# A helical minibinder against ATP synthase subunit delta

The starting design was a 65-residue minibinder that laid two helices across a helical face of ATP synthase subunit delta from Natranaerovirga.

Target sequence: MAELVVKTYSNAIFQLAKEEDALDAIEEEAQVVLKILNENEEFLTLLNHPKISKEDKISILEKTFSEKISANFLGLLVIVVKKDRYSYIVEIIRELLNAIKEEKGIVAAHISSAKNLSDAQKEKVEQRLKELTQKSIEPVYVVESSLIGGLKIRIGDRIVDNSIKGKIDLMAKELRNMQLA

Starting binder sequence: QSKSDSRAARLKRWEKLLKKAFEAIVEDFLEAAKKGEVTEEDILAFAEYLEAFAEDLDDLEEDAQ

Computed backbone of the complex, before any changes:
Amino acid sequence: MAELVVKTYSNAIFQLAKEEDALDAIEEEAQVVLKILNENEEFLTLLNHPKISKEDKISILEKTFSEKISANFLGLLVIVVKKDRYSYIVEIIRELLNAIKEEKGIVAAHISSAKNLSDAQKEKVEQRLKELTQKSIEPVYVVESSLIGGLKIRIGDRIVDNSIKGKIDLMAKELRNMQLA
Amino acid sequence: QSKSDSRAARLKRWEKLLKKAFEAIVEDFLEAAKKGEVTEEDILAFAEYLEAFAEDLDDLEEDAQ
Repeated sequence: MAELVVKTYSNAIFQLAKEEDALDAIEEEAQVVLKILNENEEFLTLLNHPKISKEDKISILEKTFSEKISANFLGLLVIVVKKDRYSYIVEIIRELLNAIKEEKGIVAAHISSAKNLSDAQKEKVEQRLKELTQKSIEPVYVVESSLIGGLKIRIGDRIVDNSIKGKIDLMAKELRNMQLA
Repeated sequence: QSKSDSRAARLKRWEKLLKKAFEAIVEDFLEAAKKGEVTEEDILAFAEYLEAFAEDLDDLEEDAQ
């Protein structure tokens, strides 16, 4: 239920951004919202506080963001608070940012290896990931010396695992063989 | 005056966007169910989502009036 609610609101904001041809602007505003929420953890505590009226929560939200984001984006956040979904605001924004990256054809990939990959090995991994996902790869390389050879690859979205996960596991095995050669 | 009208128009637009997002999620779930890609837990979560979101839309329509 929570995942579907998050997707409903994030999709609504995403569609607004597409209709307004404002994906870049909304992405920027979403990052501002996340930054403010992360730097002010007490803000979400305040939004969740049972003794603060809904009108006061909305007023605080409007005063915090009215000069930092568009009226339409702020208005959708106000609706989230009106519907008592304030605990999902961070997840809604993160899902929105993921949707914008996906629209731009960008996928985050966490690539763990037993030892540092060469530039040539990194290029091959990224090209194979691009071929399998049909998207641009945002790689994060981590050395994990406890790995028993090869690569561990995690594509950051677990939702559609069956159609992609098997392809990623097979590719990790293929790249492990290449690294050993 | 014009800000008041603009707010009501924005609420109507947001209601339309939220209904459209809801419909897309319902369609995606039904398609996954036809493919046998949903569990019993997914079905229960979806039923709860339907009830909760119908309440959200009703409240939003009242605010837009």

The binder's first helix set Trp14, Leu17 and Leu18 against a largely nonpolar patch that included target Ala12, Leu16 and Ile79. Its second helix ran from the target's N-terminus to Lys82, Lys83 and Arg85. All structures and outcomes here were predicted by computation, and none was measured. Each mutant was compared with the parent sequence, meaning the best design up to that point.

## The second helix, from the target's N-terminus to Arg85

The swap Y49L replaced a binder tyrosine that packed against target Leu4 and Val5 and hydrogen-bonded to Thr8. Predicted binding was far weaker. The mutant could not be placed reliably, perhaps because leucine has neither the ring's reach nor its hydroxyl.

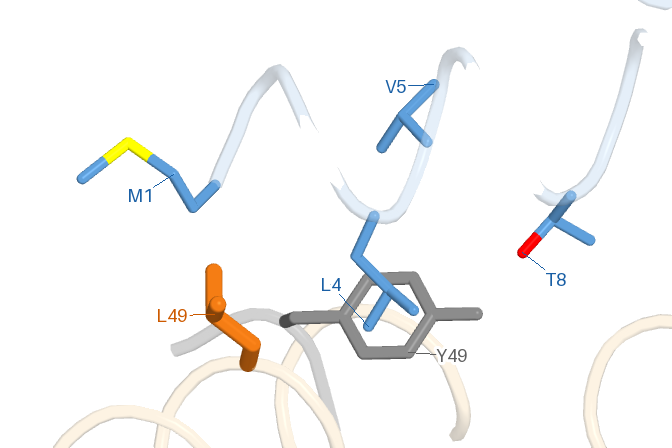
Y49L beside target Met1, Leu4, Val5 and Thr8, with the old side chain gray, the new one orange and target residues blue. Here and below, any dashes link polar atoms that lie close in one sampled model; a bond that most other predictions lack is treated as absent in the text.

A52E and D59Y changed two second-helix residues, of which Ala52 grazed target Met1 and Arg85, and Asp59 grazed Lys83. The mutant ranked about level with the parent sequence and was not kept. Glu52 gained packing on Met1 and a salt bridge to Arg85, and Tyr59 rested on Lys83, but these additions brought no net benefit.

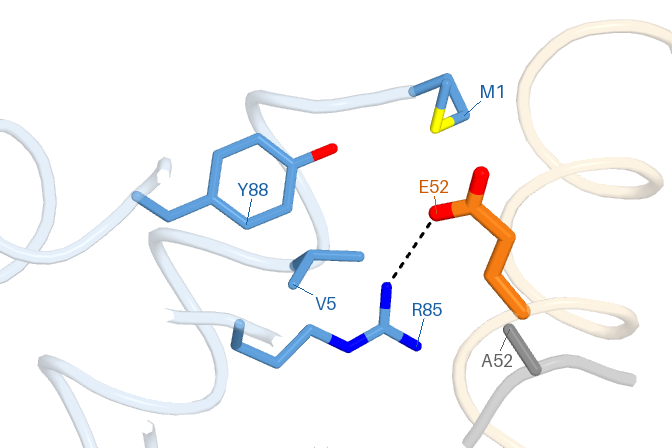
A52E with target Met1, Val5, Arg85 and Tyr88.

The same two lightly engaged positions then received A52H and D59A. The modelled interaction got weaker, and no dependable pose emerged. Histidine may have fitted poorly beside Arg85, or the acid near Lys83 may have been missed, though Tyr59 had also lacked that charge.

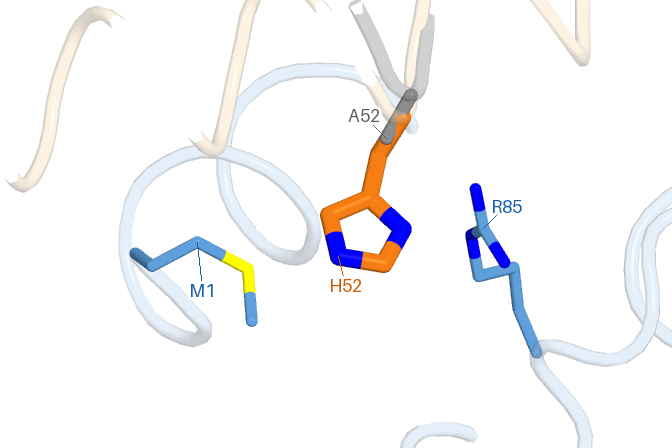
A52H near target Met1 and Arg85.

## Contacts on either side of the interface

On the first helix, L17K replaced a leucine lying against target Ala12 and Leu16. This mutant ranked lower. Its position on the target was uncertain, but a charge probably suited those nonpolar neighbours poorly.

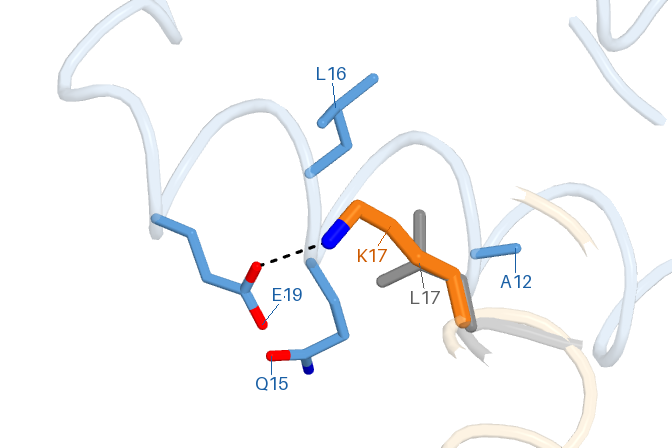
L17K among target Ala12, Gln15, Leu16 and Glu19.

D56Q altered a second-helix aspartate that formed a salt bridge with target Arg85 and met Lys83 through packing and a backbone hydrogen bond. Predicted binding weakened sharply, leaving no trustworthy pose. Neutral glutamine cannot form a salt bridge, so the negative charge likely mattered at this basic site.

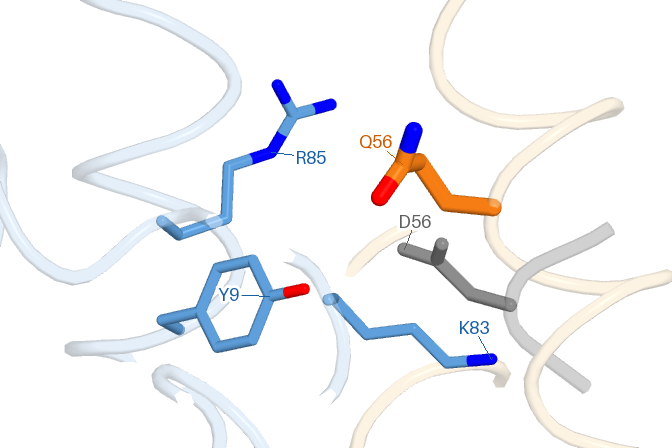
D56Q with target Tyr9, Lys83 and Arg85.

## Around target Thr8 and Lys82

Binder Phe53, which packed only on target Thr8, was changed by F53M. The modelled interaction became much stronger, and this mutant became the parent sequence. Met53 reached Val5 and Tyr9 as well as Thr8, suggesting that a flexible chain fitted where a rigid ring could not. The gain came although binder Ala21 lost its packing on Asn11 and binder Asp63 its salt bridge to Lys82.

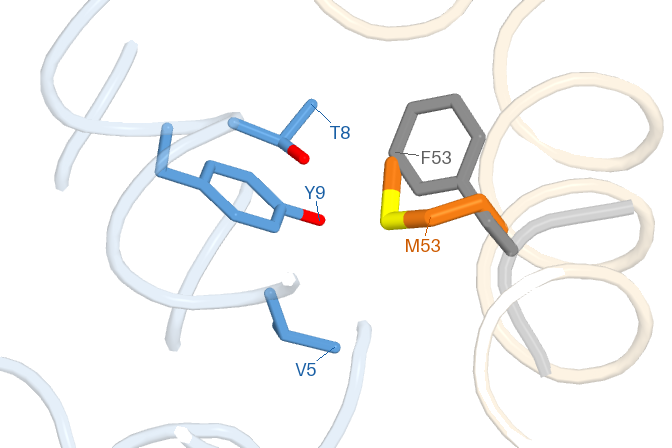
F53M against target Val5, Thr8 and Tyr9.

A45D and D63E lay at opposite ends of the second helix's contact strip, where Ala45 brushed target Met1 and Asp63 now only skimmed Lys82. The pair ranked higher, and both swaps were carried forward. Asp45 remained marginal, whereas Glu63 restored the salt bridge to Lys82. Glutamate's extra length is a plausible cause, although neither swap was tested alone.

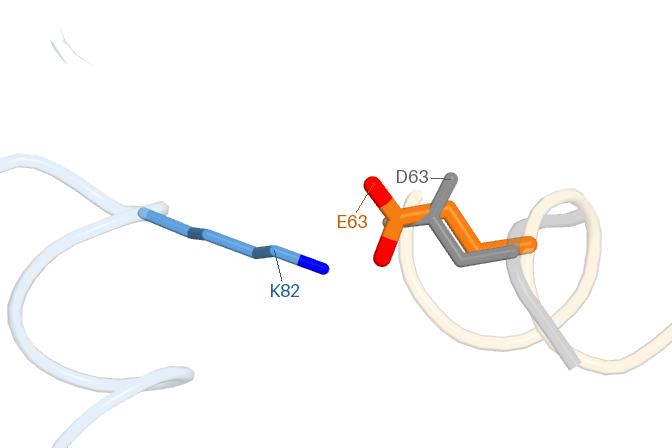
D63E beside target Lys82.

L18Q replaced a first-helix leucine seated on target Thr8, Tyr9 and Ala12. Predicted binding was much weaker. Gln18 made only glancing contact with these residues and Ile79, and binder Met53 lost its packing on Tyr9. A polar amide apparently could not hold this hydrophobic cluster together.

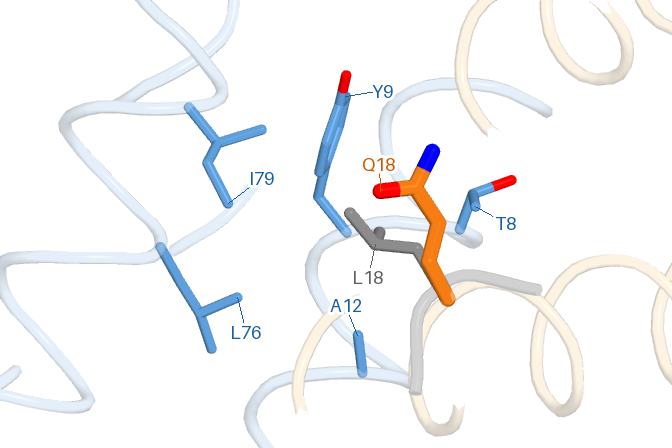
L18Q with target Thr8, Tyr9, Ala12, Leu76 and Ile79.

A21S and A52S added hydroxyls to the binder, where Ala21 packed on target Thr8 and Ala52 lightly touched Met1 and Arg85. The ranking hardly moved, so the parent sequence stayed. Ser21 hydrogen-bonded to Asn11 and the Thr8 backbone while packing on Thr8 and Ala12, and Ser52 hydrogen-bonded to Arg85. Binder Met53 and Asp56 both lost contacts with target Tyr9, which may have offset these gains.

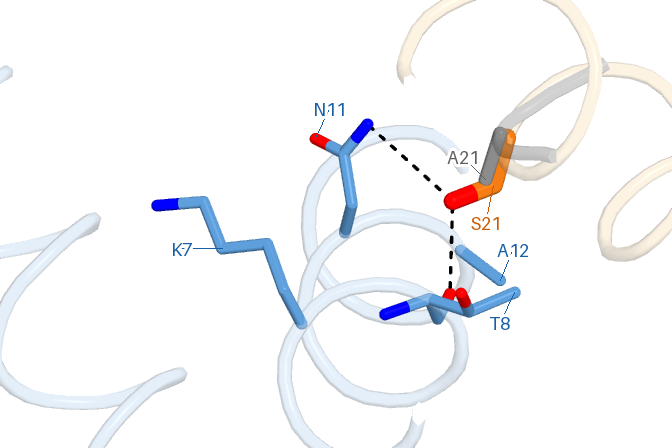
A21S near target Lys7, Thr8, Asn11 and Ala12.

I25Y enlarged a first-helix residue that rested on target Lys7 and Thr8. The mutant ranked lower. Tyr25 kept both contacts and, along with binder Phe46, gained packing on Leu4, so the contacts alone did not explain the decline.

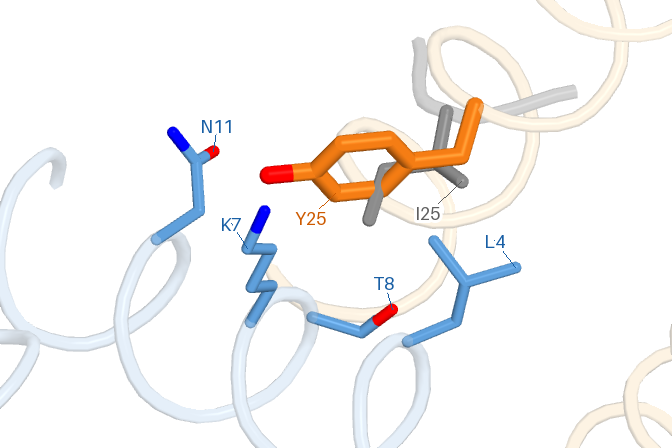
I25Y with target Leu4, Lys7, Thr8 and Asn11.

Nearby, F22Y modified a binder ring that scarcely reached target Thr8. Predicted binding was essentially unchanged, and the swap was not retained. Tyr22 was just as peripheral, its hydroxyl apparently finding no partner on the target.

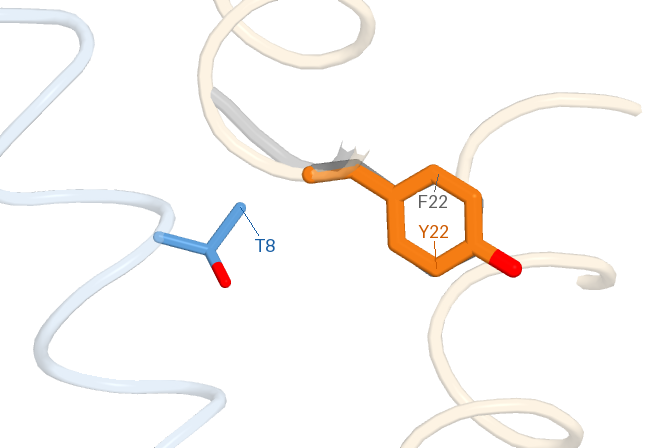
F22Y beside target Thr8.

## The nonpolar patch and its acidic rim

R13H and M53Y changed both helices. Binder Arg13 had packed on target Leu16 and Glu20 and formed salt bridges with Glu19 and Glu20, while Met53 had lain on Val5, Thr8 and Tyr9. The mutant ranked far lower and had no convincing pose. Either swap could have been responsible, since short, mostly neutral histidine is a poor substitute for arginine, and tyrosine returned a ring to position 53.

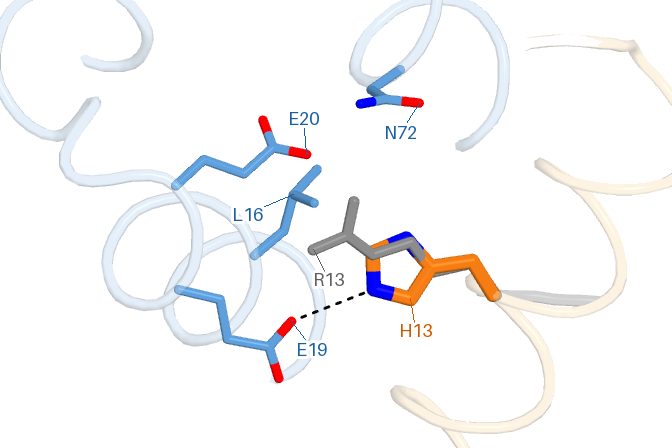
R13H with target Leu16, Glu19, Glu20 and Asn72.

L17E revisited the binder leucine on target Ala12 and Leu16. The modelled interaction got much weaker. Glu17 kept that packing but brought its charge close to target Glu19. Together with L17K, this suggested that the site disfavored either charge, with repulsion adding to the cost of an acid.

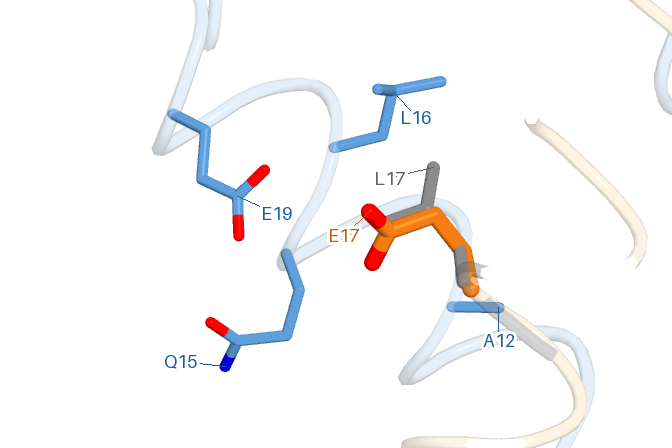
L17E among target Ala12, Gln15, Leu16 and Glu19.

L18Y and F46Y replaced binder Leu18, packed on target Thr8, Tyr9 and Ala12, and Phe46, in faint contact with Leu4. Predicted binding fell steeply, and the placement was unreliable. Crowding at the enclosed position 18 seemed the likelier cause, although the pairing left this unproven.

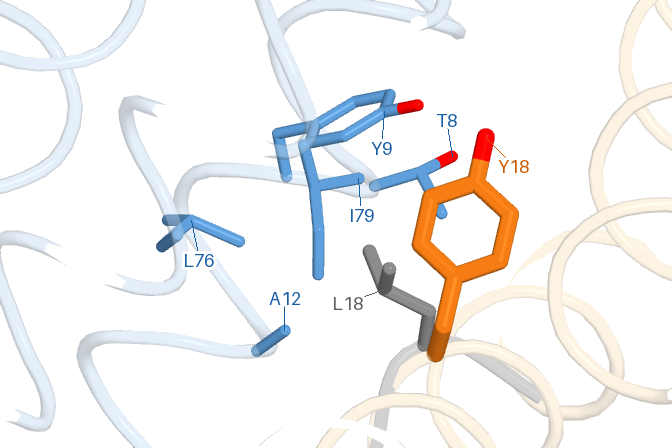
L18Y laid onto the parent's pose, with target Thr8, Tyr9, Ala12, Leu76 and Ile79.

Another mutant combined R7G, K16R, A21S and A52S. Binder Arg7 had formed a salt bridge with target Glu62, and Lys16 had no lasting target contact. Ala21 packed on Thr8, and Ala52 grazed Met1 and Arg85. The mutant ranked higher and became the parent sequence, with all four swaps.

Gly7 made no stable contact, but Arg16 formed a salt bridge with target Glu19. Ser21 hydrogen-bonded to the Thr8 backbone and Ser52 to Arg85, while binder Asp56 lost its hydrogen bond to Tyr9. Because the serines alone had changed little, the gain probably involved K16R, R7G or their interplay with the serines.

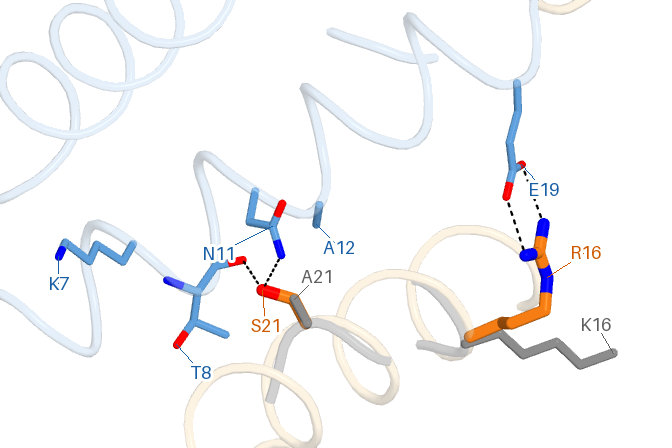
A21S and K16R with target Lys7, Thr8, Asn11, Ala12 and Glu19.

L11V, L17M, D45G and F46L were also made together. Binder Leu11 had packed on target Ile79, and Leu17 on Ala12 and Leu16, while Asp45 and Phe46 only brushed Met1 and Leu4, respectively. Predicted binding was weaker. Met17 extended to Gln15 and Glu19, binder Asp56 and Asp59 gained contacts with Tyr9 and Lys83, and positions 45 and 46 stayed marginal. However, Val11 lost Ile79, and binder Arg13 lost its Glu19 salt bridge and its packing on Glu20. These losses may have outweighed the gains, but no single swap could be blamed.

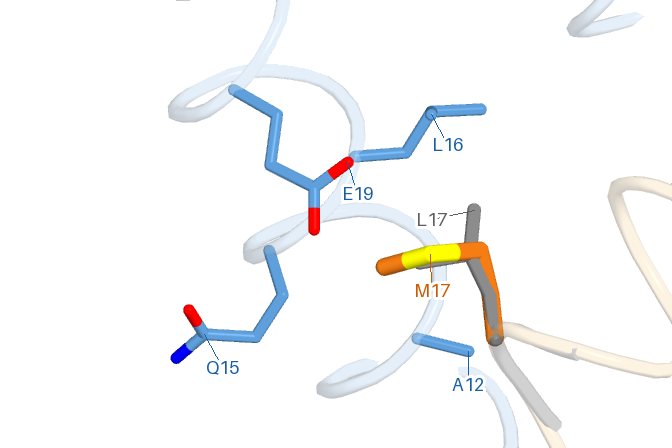
L17M among target Ala12, Gln15, Leu16 and Glu19.

## The resulting interface

The best design carried R7G, K16R, A21S, A45D, A52S, F53M and D63E. It ranked far higher than the start, with a confidently predicted interface.

Final binder sequence: QSKSDSGAARLKRWERLLKKSFEAIVEDFLEAAKKGEVTEEDILDFAEYLESMAEDLDDLEEEAQ

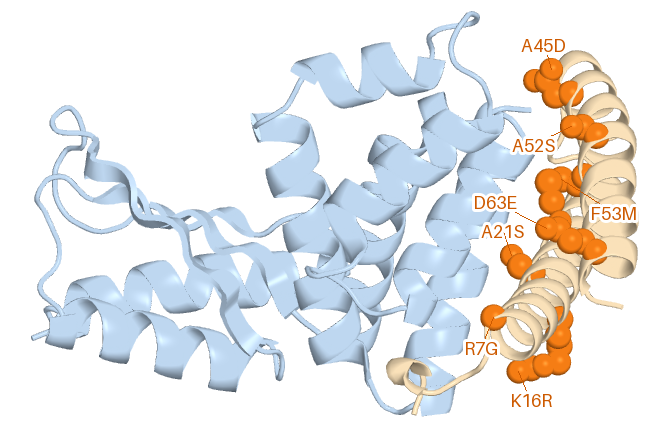
The final complex, with the target pale blue, the binder pale orange and side chains that differ from the start as orange spheres.

The predictions favored a hydrophobic centre, with leucines at binder positions 17 and 18 over target Ala12 and its neighbours. Trp14, never varied, packed broadly beside them, and Leu11 and Leu60 covered target Ile79. Around target Thr8, the preferred binder residues were Tyr49, Ile25 and a flexible Met53, although Met53 retained only its Thr8 contact in the final model. Small serines were tolerated at positions 21 and 52.

At the edges, the predictions favored complementary charges: binder Arg13 and Arg16 facing target Glu19 and Glu20, and binder Asp56, Asp59 and Glu63 facing Arg85, Lys83 and Lys82. Of these, only Asp56 was tested alone. The predictions argued against charge at binder position 17, a polar or probably a bulky residue at 18, tyrosine at 25, and loss of Tyr49 or Asp56. Extra contacts did not by themselves ensure stronger predicted binding.